# Fitting an antibody Fv to a bacterial UPF0033 protein

The binder covers a mixed surface on a bacterial UPF0033 domain-containing protein: a charged N-terminal segment, the strand that follows it, one face of a helix and a lysine-rich loop.

Target sequence: MSREIRVDKILDVKGLSCPGPTVLTMKALEGMKKGKVLQVIANDTSTRLAIPSLCMNTGYELLEFREDEGTLYFFIKS

Starting Fv: VH: QVQLVQSGAEVKKPGASVKVSCKASGYTFTHDEINWVRQAPGQGLEWMGDIDADDGDTQYDKKFQGRVTMTRDTSISTAYMELSRLRSDDTAVYYCARQQATRFYSLRDIVWGQGTTVTVSS VL: DIQMTQSPSFLSASVGDRVTITCRASQGISRSLAWYQQKPEKAPKRLIYAASNLESGVPSRFSGSGSGTEFTLTISSLQPEDFATYYCQQDFGPGVTFGQGTKLEIK

Modelled complex:
Amino acid sequence: MSREIRVDKILDVKGLSCPGPTVLTMKALEGMKKGKVLQVIANDTSTRLAIPSLCMNTGYELLEFREDEGTLYFFIKS
Amino acid sequence: QVQLVQSGAEVKKPGASVKVSCKASGYTFTHDEINWVRQAPGQGLEWMGDIDADDGDTQYDKKFQGRVTMTRDTSISTAYMELSRLRSDDTAVYYCARQQATRFYSLRDIVWGQGTTVTVSS
Amino acid sequence: DIQMTQSPSFLSASVGDRVTITCRASQGISRSLAWYQQKPEKAPKRLIYAASNLESGVPSRFSGSGSGTEFTLTISSLQPEDFATYYCQQDFGPGVTFGQGTKLEIK
Repeated sequence: MSREIRVDKILDVKGLSCPGPTVLTMKALEGMKKGKVLQVIANDTSTRLAIPSLCMNTGYELLEFREDEGTLYFFIKS
Repeated sequence: QVQLVQSGAEVKKPGASVKVSCKASGYTFTHDEINWVRQAPGQGLEWMGDIDADDGDTQYDKKFQGRVTMTRDTSISTAYMELSRLRSDDTAVYYCARQQATRFYSLRDIVWGQGTTVTVSS
Repeated sequence: DIQMTQSPSFLSASVGDRVTITCRASQGISRSLAWYQQKPEKAPKRLIYAASNLESGVPSRFSGSGSGTEFTLTISSLQPEDFATYYCQQDFGPGVTFGQGTKLEIK
């Protein structure tokens, strides 16, 4: 099934719309030590594309994306 | 059973240094981050910094930058916090704490040491 | 640097009361806020993480809400074991900051 993913920090940005979730995700990652895992929880559908693009553009690794009942979960290695 | 056991109480003079140990048991030490938090008598909690048990990477609150050194010895599963140039307002209980690794999408559980009382008196 | 300010610093209440404690962040932290309970001579115990999620084993009378800069902890019907000091804590980063604490005492 899904691999085991440790979570070191949670960022809950449900209720926020673009650009809030991506701006806060970037700020959270910049404040983390390298090699830690951030779980981002969002419900703005634009994040389905915006957060993976952020990861591609910054070099942070997107370990997993999961969507469940309109809630989007991103696991990002800082 | 995950457990953090800290070294015993210390009495120091101003200008000295103190090194508090935090020994972990019941889990694989190198998968965790150890946080240090202190509490002066009658006061609130104050985060000092953290150390990655695997690679030794540290992050210090700027109030303690230059005075605090956090280290670890993976062979004995022990983290250390050393505070130098002690002054009377460093009198506090010093705690170590770790988040336990989880297998899923939740924040890791937190385990605290029992605390180490450090008294700095002239 | 993110400053966390709690209100009130001291609260006197009776068993069965509804109690609300607030916490304000000096800048937006989204929902990256936890609530801790500390009893005398004990290490703190986390009650709530990510603003509103109860830790396992925490009674449902505890609840948290808020996002951005304003957060609340509510105890819907105070029990004798709830008299303690409560701290909010941001972990948005960088680092960690605690609020100054709210001491909840029996009236």

All structures and binding effects described here are predicted by a model, not measured in experiments. Numbering runs sequentially along each chain. Binder residues carry the label VH or VL, and unlabelled residues belong to the target. Each trial mutates the template, the best design so far, and is judged against it.

## The helix face and its surroundings

Trial 1 combines VH D57E with VL F92Y. The aspartate lies against K33, while the phenylalanine nestles among L11, L24, K27 and A28. Computed binding goes down, and no reliable complex emerges. A hydroxyl may suit that largely nonpolar patch poorly, although the two mutations are not separated.

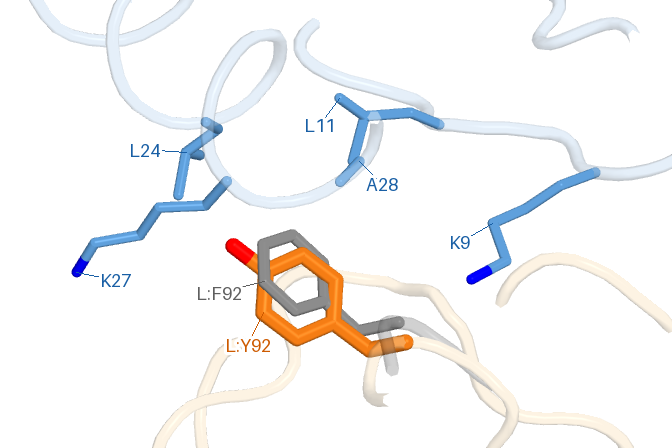
VL F92Y is shown beside K9, L11, L24, K27 and A28, with the old side chain gray, the new one orange and target residues blue. Dashes in these pictures mark polar contacts in a single prediction; the discussion ignores those that don't recur across predictions.

Trial 2 makes VH Q59Y and VH F104L. The glutamine grazes G31 and K33, and the phenylalanine grazes I5 and V7. The pair is predicted to be severely damaging. The binding mode becomes uncertain, and such light contacts do not explain the loss.

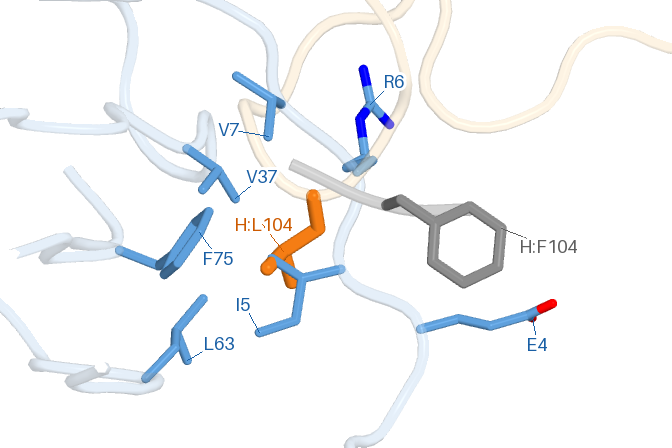
VH F104L is overlaid on the template pose near I5, V7 and F75.

Trial 3 pairs VH R108M with VL S30A. The arginine skims V7 and D8, and the serine hydrogen-bonds to the D12 backbone. Computed binding goes up, and this variant becomes the template. Methionine rests against D8, while alanine gives up the hydrogen bond and sits lightly by L11, D12, V13 and L24. Better packing may outweigh the lost polar contact.

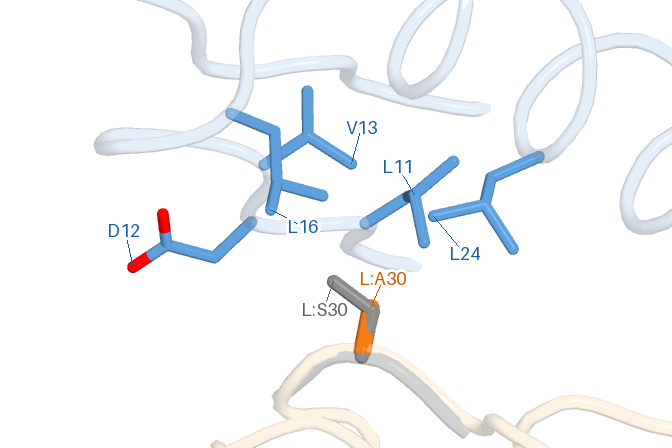
VL S30A is shown with L11, D12, V13 and L24.

## Salt bridges and aromatic contacts

Trial 4 introduces VH D52Y and VH F104Y. The aspartate forms a salt bridge with K36, and in this template the phenylalanine lies on R66 and F75. Computed binding goes down sharply, leaving no dependable pose. Removing an acid beside a lysine is one plausible cause.

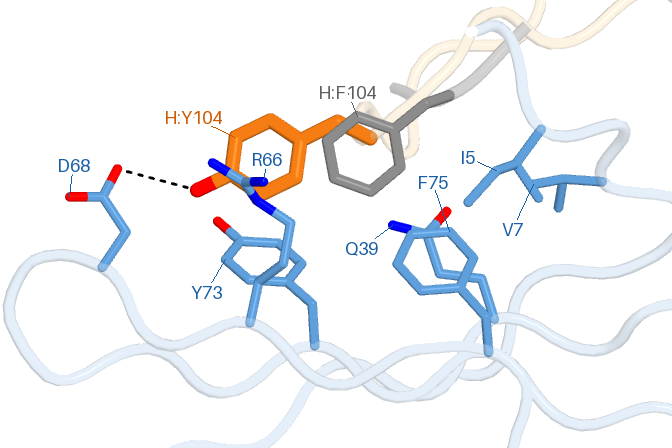
VH F104Y is shown with Q39, R66, Y73 and F75.

In trial 5, VH T102I alters a residue at the edge of I5 and V7, and VL F92V replaces the ring against L11 and the helix. The combination is predicted to be highly damaging, with an unresolved interface. Valine is probably too short to cover the same patch.

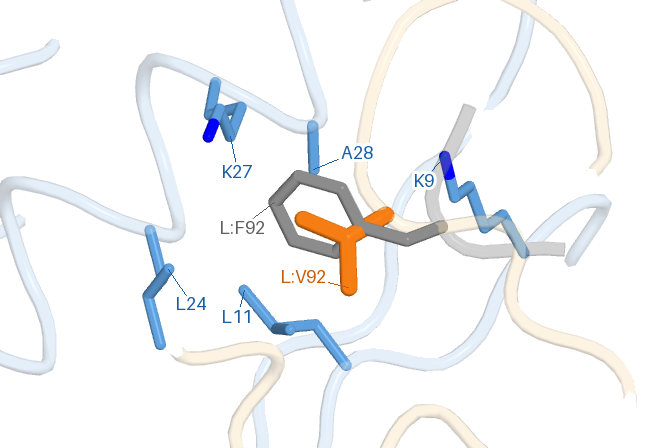
VL F92V is shown with L11, L24, K27 and A28.

Trial 6 tests VH D54Y, at a salt bridge to R6, with VL A30R, in loose contact with L11, D12, V13 and L24. Computed binding goes down steeply, and the Fv cannot be placed reliably. The lost charge pair, crowding by arginine, or both could be responsible.

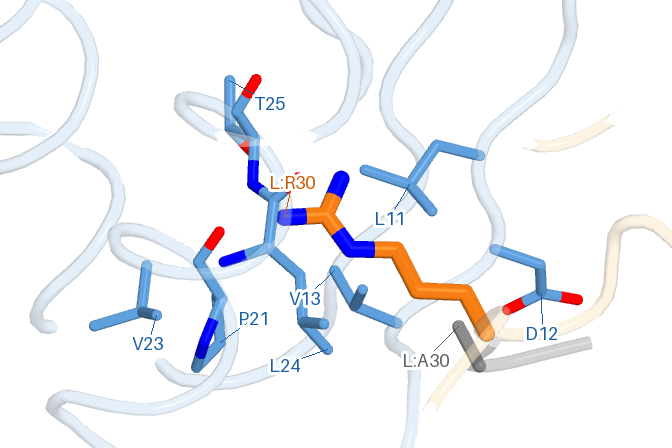
VL A30R is overlaid on the template pose near L11, D12, V13 and L24.

Trial 7 brings together VH I51S and VL R31W. The isoleucine only brushes K33, whereas the arginine lies against D12 and forms a salt bridge with it. The change is predicted to be very damaging and yields no trustworthy structure. Tryptophan cannot replace the positive charge, and serine may weaken support for the VH loop.

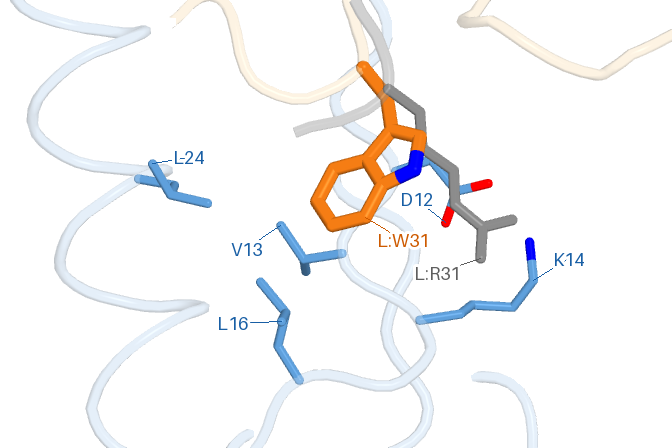
VL R31W is shown with D12, V13 and K14.

Trial 8 makes VH D52Y, VH D57A and VH R103E, whose original residues meet K36, K33 and E4, respectively. Computed binding goes far down, with no clear pose. Electrostatics offers a likely reason: two acids vanish beside the lysines, and a salt bridge to E4 gives way to like charges.

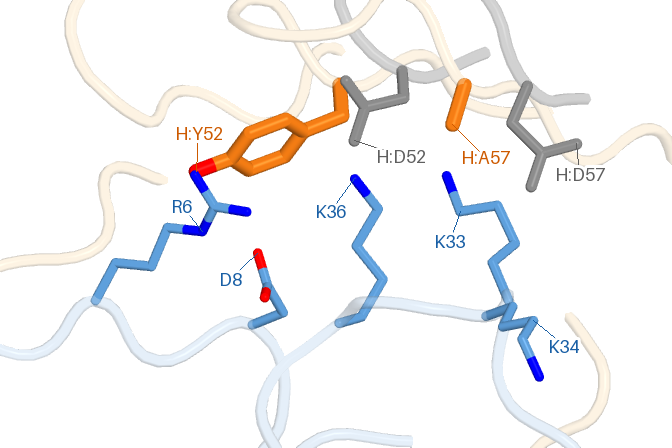
VH D52Y and VH D57A are shown with R6, K33 and K36.

Trial 9 combines VH F104R, VL D91T and VL P94Q. The phenylalanine covers R66 and F75, the aspartate's backbone hydrogen-bonds to K9, and the proline rests on G31. Together the mutations are predicted to be strongly damaging. The new geometry is uncertain, but arginine could be repelled by R66.

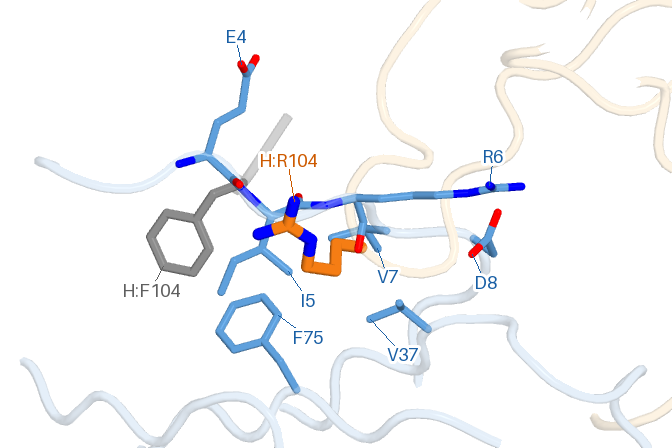
VH F104R is overlaid on the template pose near I5, R6, V7 and F75.

## The lysine-rich loop

Trial 10 exchanges acid lengths through VH E33D and VH D57E. The first site makes a salt bridge with K33, and the second meets it through packing and a backbone hydrogen bond. The exchange is predicted to be advantageous, and both mutations enter the template.

VH D33 now pairs with both K33 and K36, while VH E57 keeps the packing but not the hydrogen bond. Elsewhere, hydrogen bonds appear between the VH H31 backbone and R6, and between VL R31 and the K14 backbone. Keeping the charges while changing their reach may fit the lysines better.

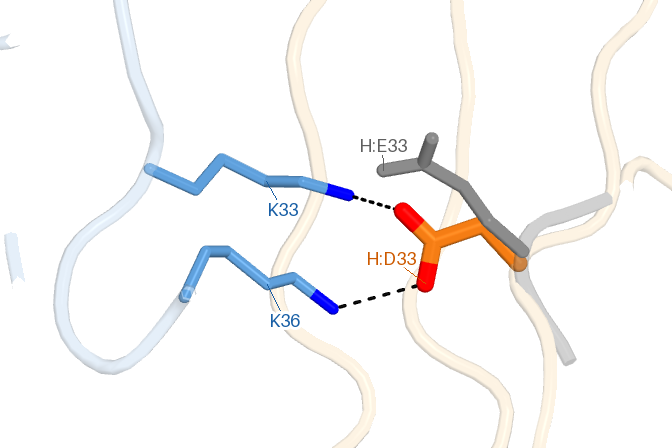
VH E33D is shown with K33 and K36.

## The N-terminal segment and neighbouring strands

Trial 11 applies VH R103I, where arginine leans on E4, and VL D91Y, where aspartate now just reaches K9. Computed binding goes down heavily, without a credible pose. These modest contacts explain little, though losing two charges beside a charged surface may matter.

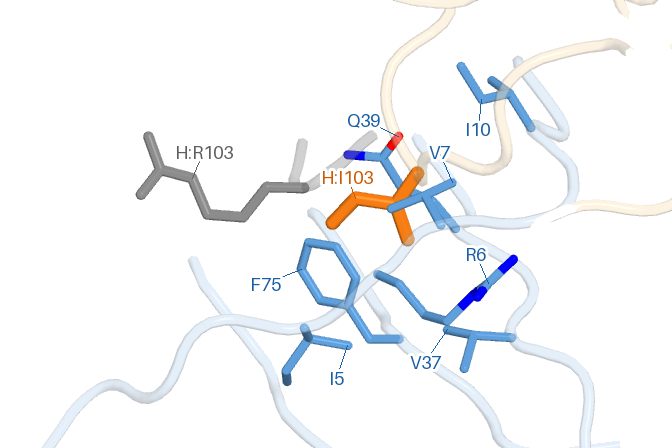
VH R103I is overlaid on the template pose near I5, V7 and F75.

Trial 12 makes VH Y105W, VL S32G and VL D91F. All three original contacts are faint: tyrosine with I10 and Q39, serine with I10 and L11, and aspartate with K9. The set is predicted to be severely damaging, and the complex is poorly defined. There may be too little room for larger rings along this strand.

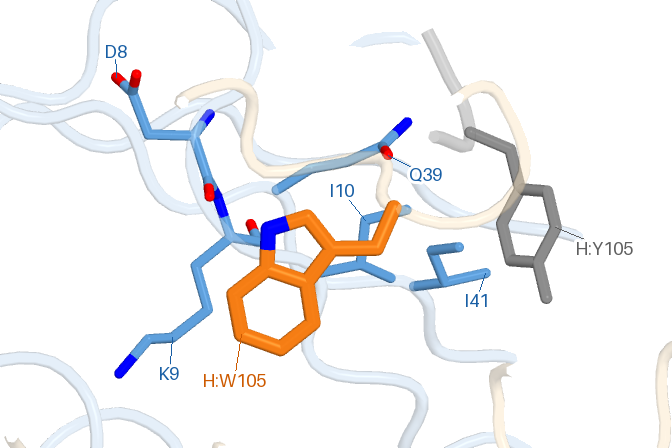
VH Y105W is overlaid on the template pose near I10, Q39 and I41.

Trial 13 joins VH I51W, at the margin of K33, to VH T102Y, where the backbone hydrogen-bonds to that of V7. Computed binding goes down by a wide margin. Both contacts survive, but K33 loses its salt bridge to VH D33 and its packing with VH Q59. VH D52 now touches K33, and VH D54 pairs with K36. The added bulk seems to rearrange the lysine contacts unfavorably.

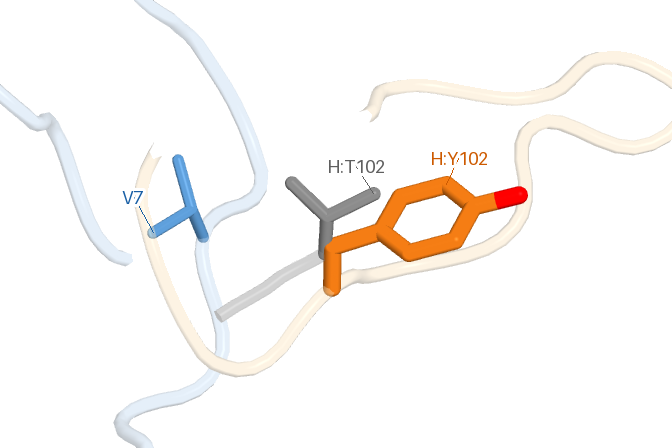
VH T102Y is shown with V7.

Trial 14 comprises VH A101F, VH F104Y and VL P94L, at residues lying against R6, R66 and G31, respectively. The trio is predicted to be damaging. The new phenylalanine meets V7, tyrosine trades R66 for a hydrogen bond to S2, and leucine stays on G31. A bond to the probably mobile terminus may be poor compensation for lost aromatic packing.

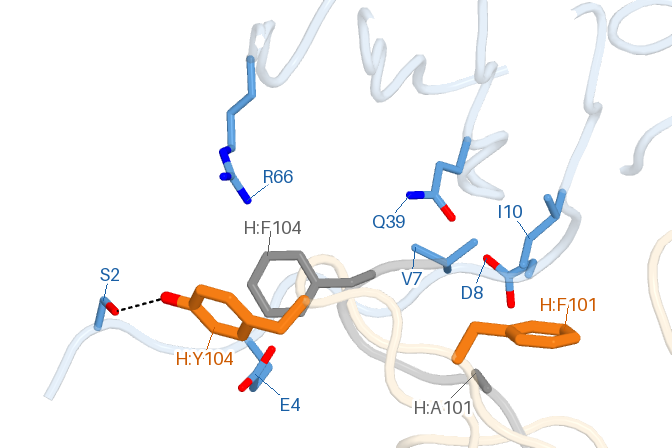
VH F104Y and VH A101F are shown with S2, V7 and R66.

Trial 15 makes VH D33E, VH Y105H and VL P94A. The aspartate bridges K33 and K36, the tyrosine skims I10 and Q39, and the proline sits on G31. Computed binding goes down. Glutamate touches both lysines but forms a salt bridge only with K33, and histidine finds no stable partner. Alanine still meets G31, yet VL F92 loses its contacts with K9 and A28, suggesting that proline helps hold this VL loop in shape.

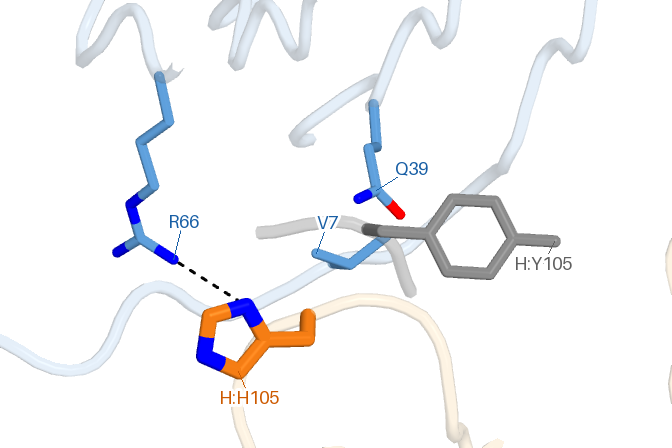
VH Y105H is shown near V7, Q39 and R66, with the template overlaid on the new pose.

Trial 16 makes the same VH D33E and VH Y105H mutations alongside VH L107K, where leucine has no persistent target contact. Computed binding goes up, and all three are kept. Glutamate pairs with K33, the histidine backbone hydrogen-bonds to Q39, and lysine brushes I10.

VH D52 and VH D54 gain salt bridges to R6. These may offset the approach of VH D52 to the like-charged D8 and the loss of contacts from VH T102 to V7, VH R103 to E4 and VL R31 to K14. The contrast with trial 15 could reflect retaining VL P94, adding VH K107, or both.

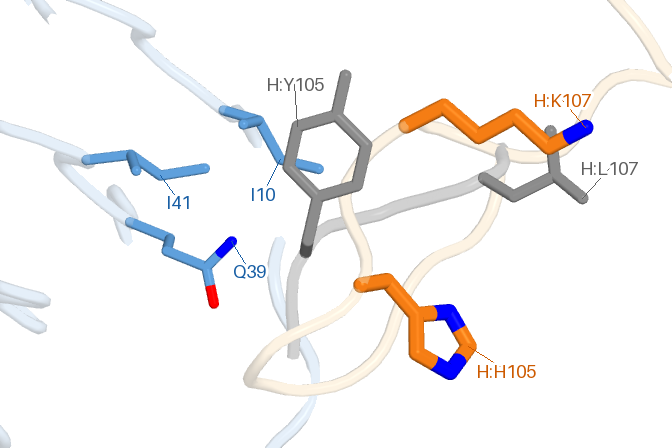
VH Y105H and VH L107K are shown with I10, Q39 and I41.

## The whole interface

The trial 16 variant is the best design, with computed binding far above the start. It carries VH D57E, VH Y105H, VH L107K, VH R108M and VL S30A, while VH position 33 is back to glutamate.

Final Fv: VH: QVQLVQSGAEVKKPGASVKVSCKASGYTFTHDEINWVRQAPGQGLEWMGDIDADDGETQYDKKFQGRVTMTRDTSISTAYMELSRLRSDDTAVYYCARQQATRFHSKMDIVWGQGTTVTVSS VL: DIQMTQSPSFLSASVGDRVTITCRASQGIARSLAWYQQKPEKAPKRLIYAASNLESGVPSRFSGSGSGTEFTLTISSLQPEDFATYYCQQDFGPGVTFGQGTKLEIK

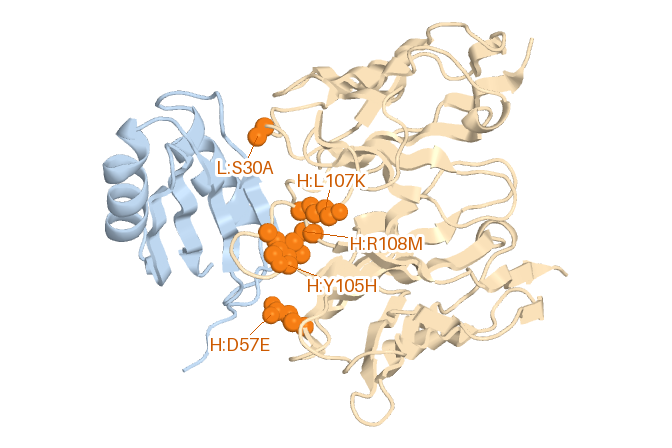
The final complex shows the target in pale blue, the binder in pale orange and side chains that differ from the start as orange spheres.

The predictions favor an acidic cluster facing R6, K33 and K36, supplied by VH E33, VH D50, VH D52, VH D54, VH D55 and VH E57. Positive charge is favored opposite the target's acids, with VL R31 at D12 and VH R103 now at E64.

They also favor two phenylalanines: VL F92 against L11 and the helix, and VH F104 against R66, Y73 and F75. The backbones of VH A101 and VH R103 pair with those of V7 and I5, VH M108 lies on D8 and I10, and VL P94 rests on G31.

The changes to avoid, by these predictions, are removing the paired charges, replacing either phenylalanine or the proline, and putting bulky residues at VL positions 30 and 91 or VH positions 51, 101 and 102. Because every trial changes several residues, each single-position preference remains an inference.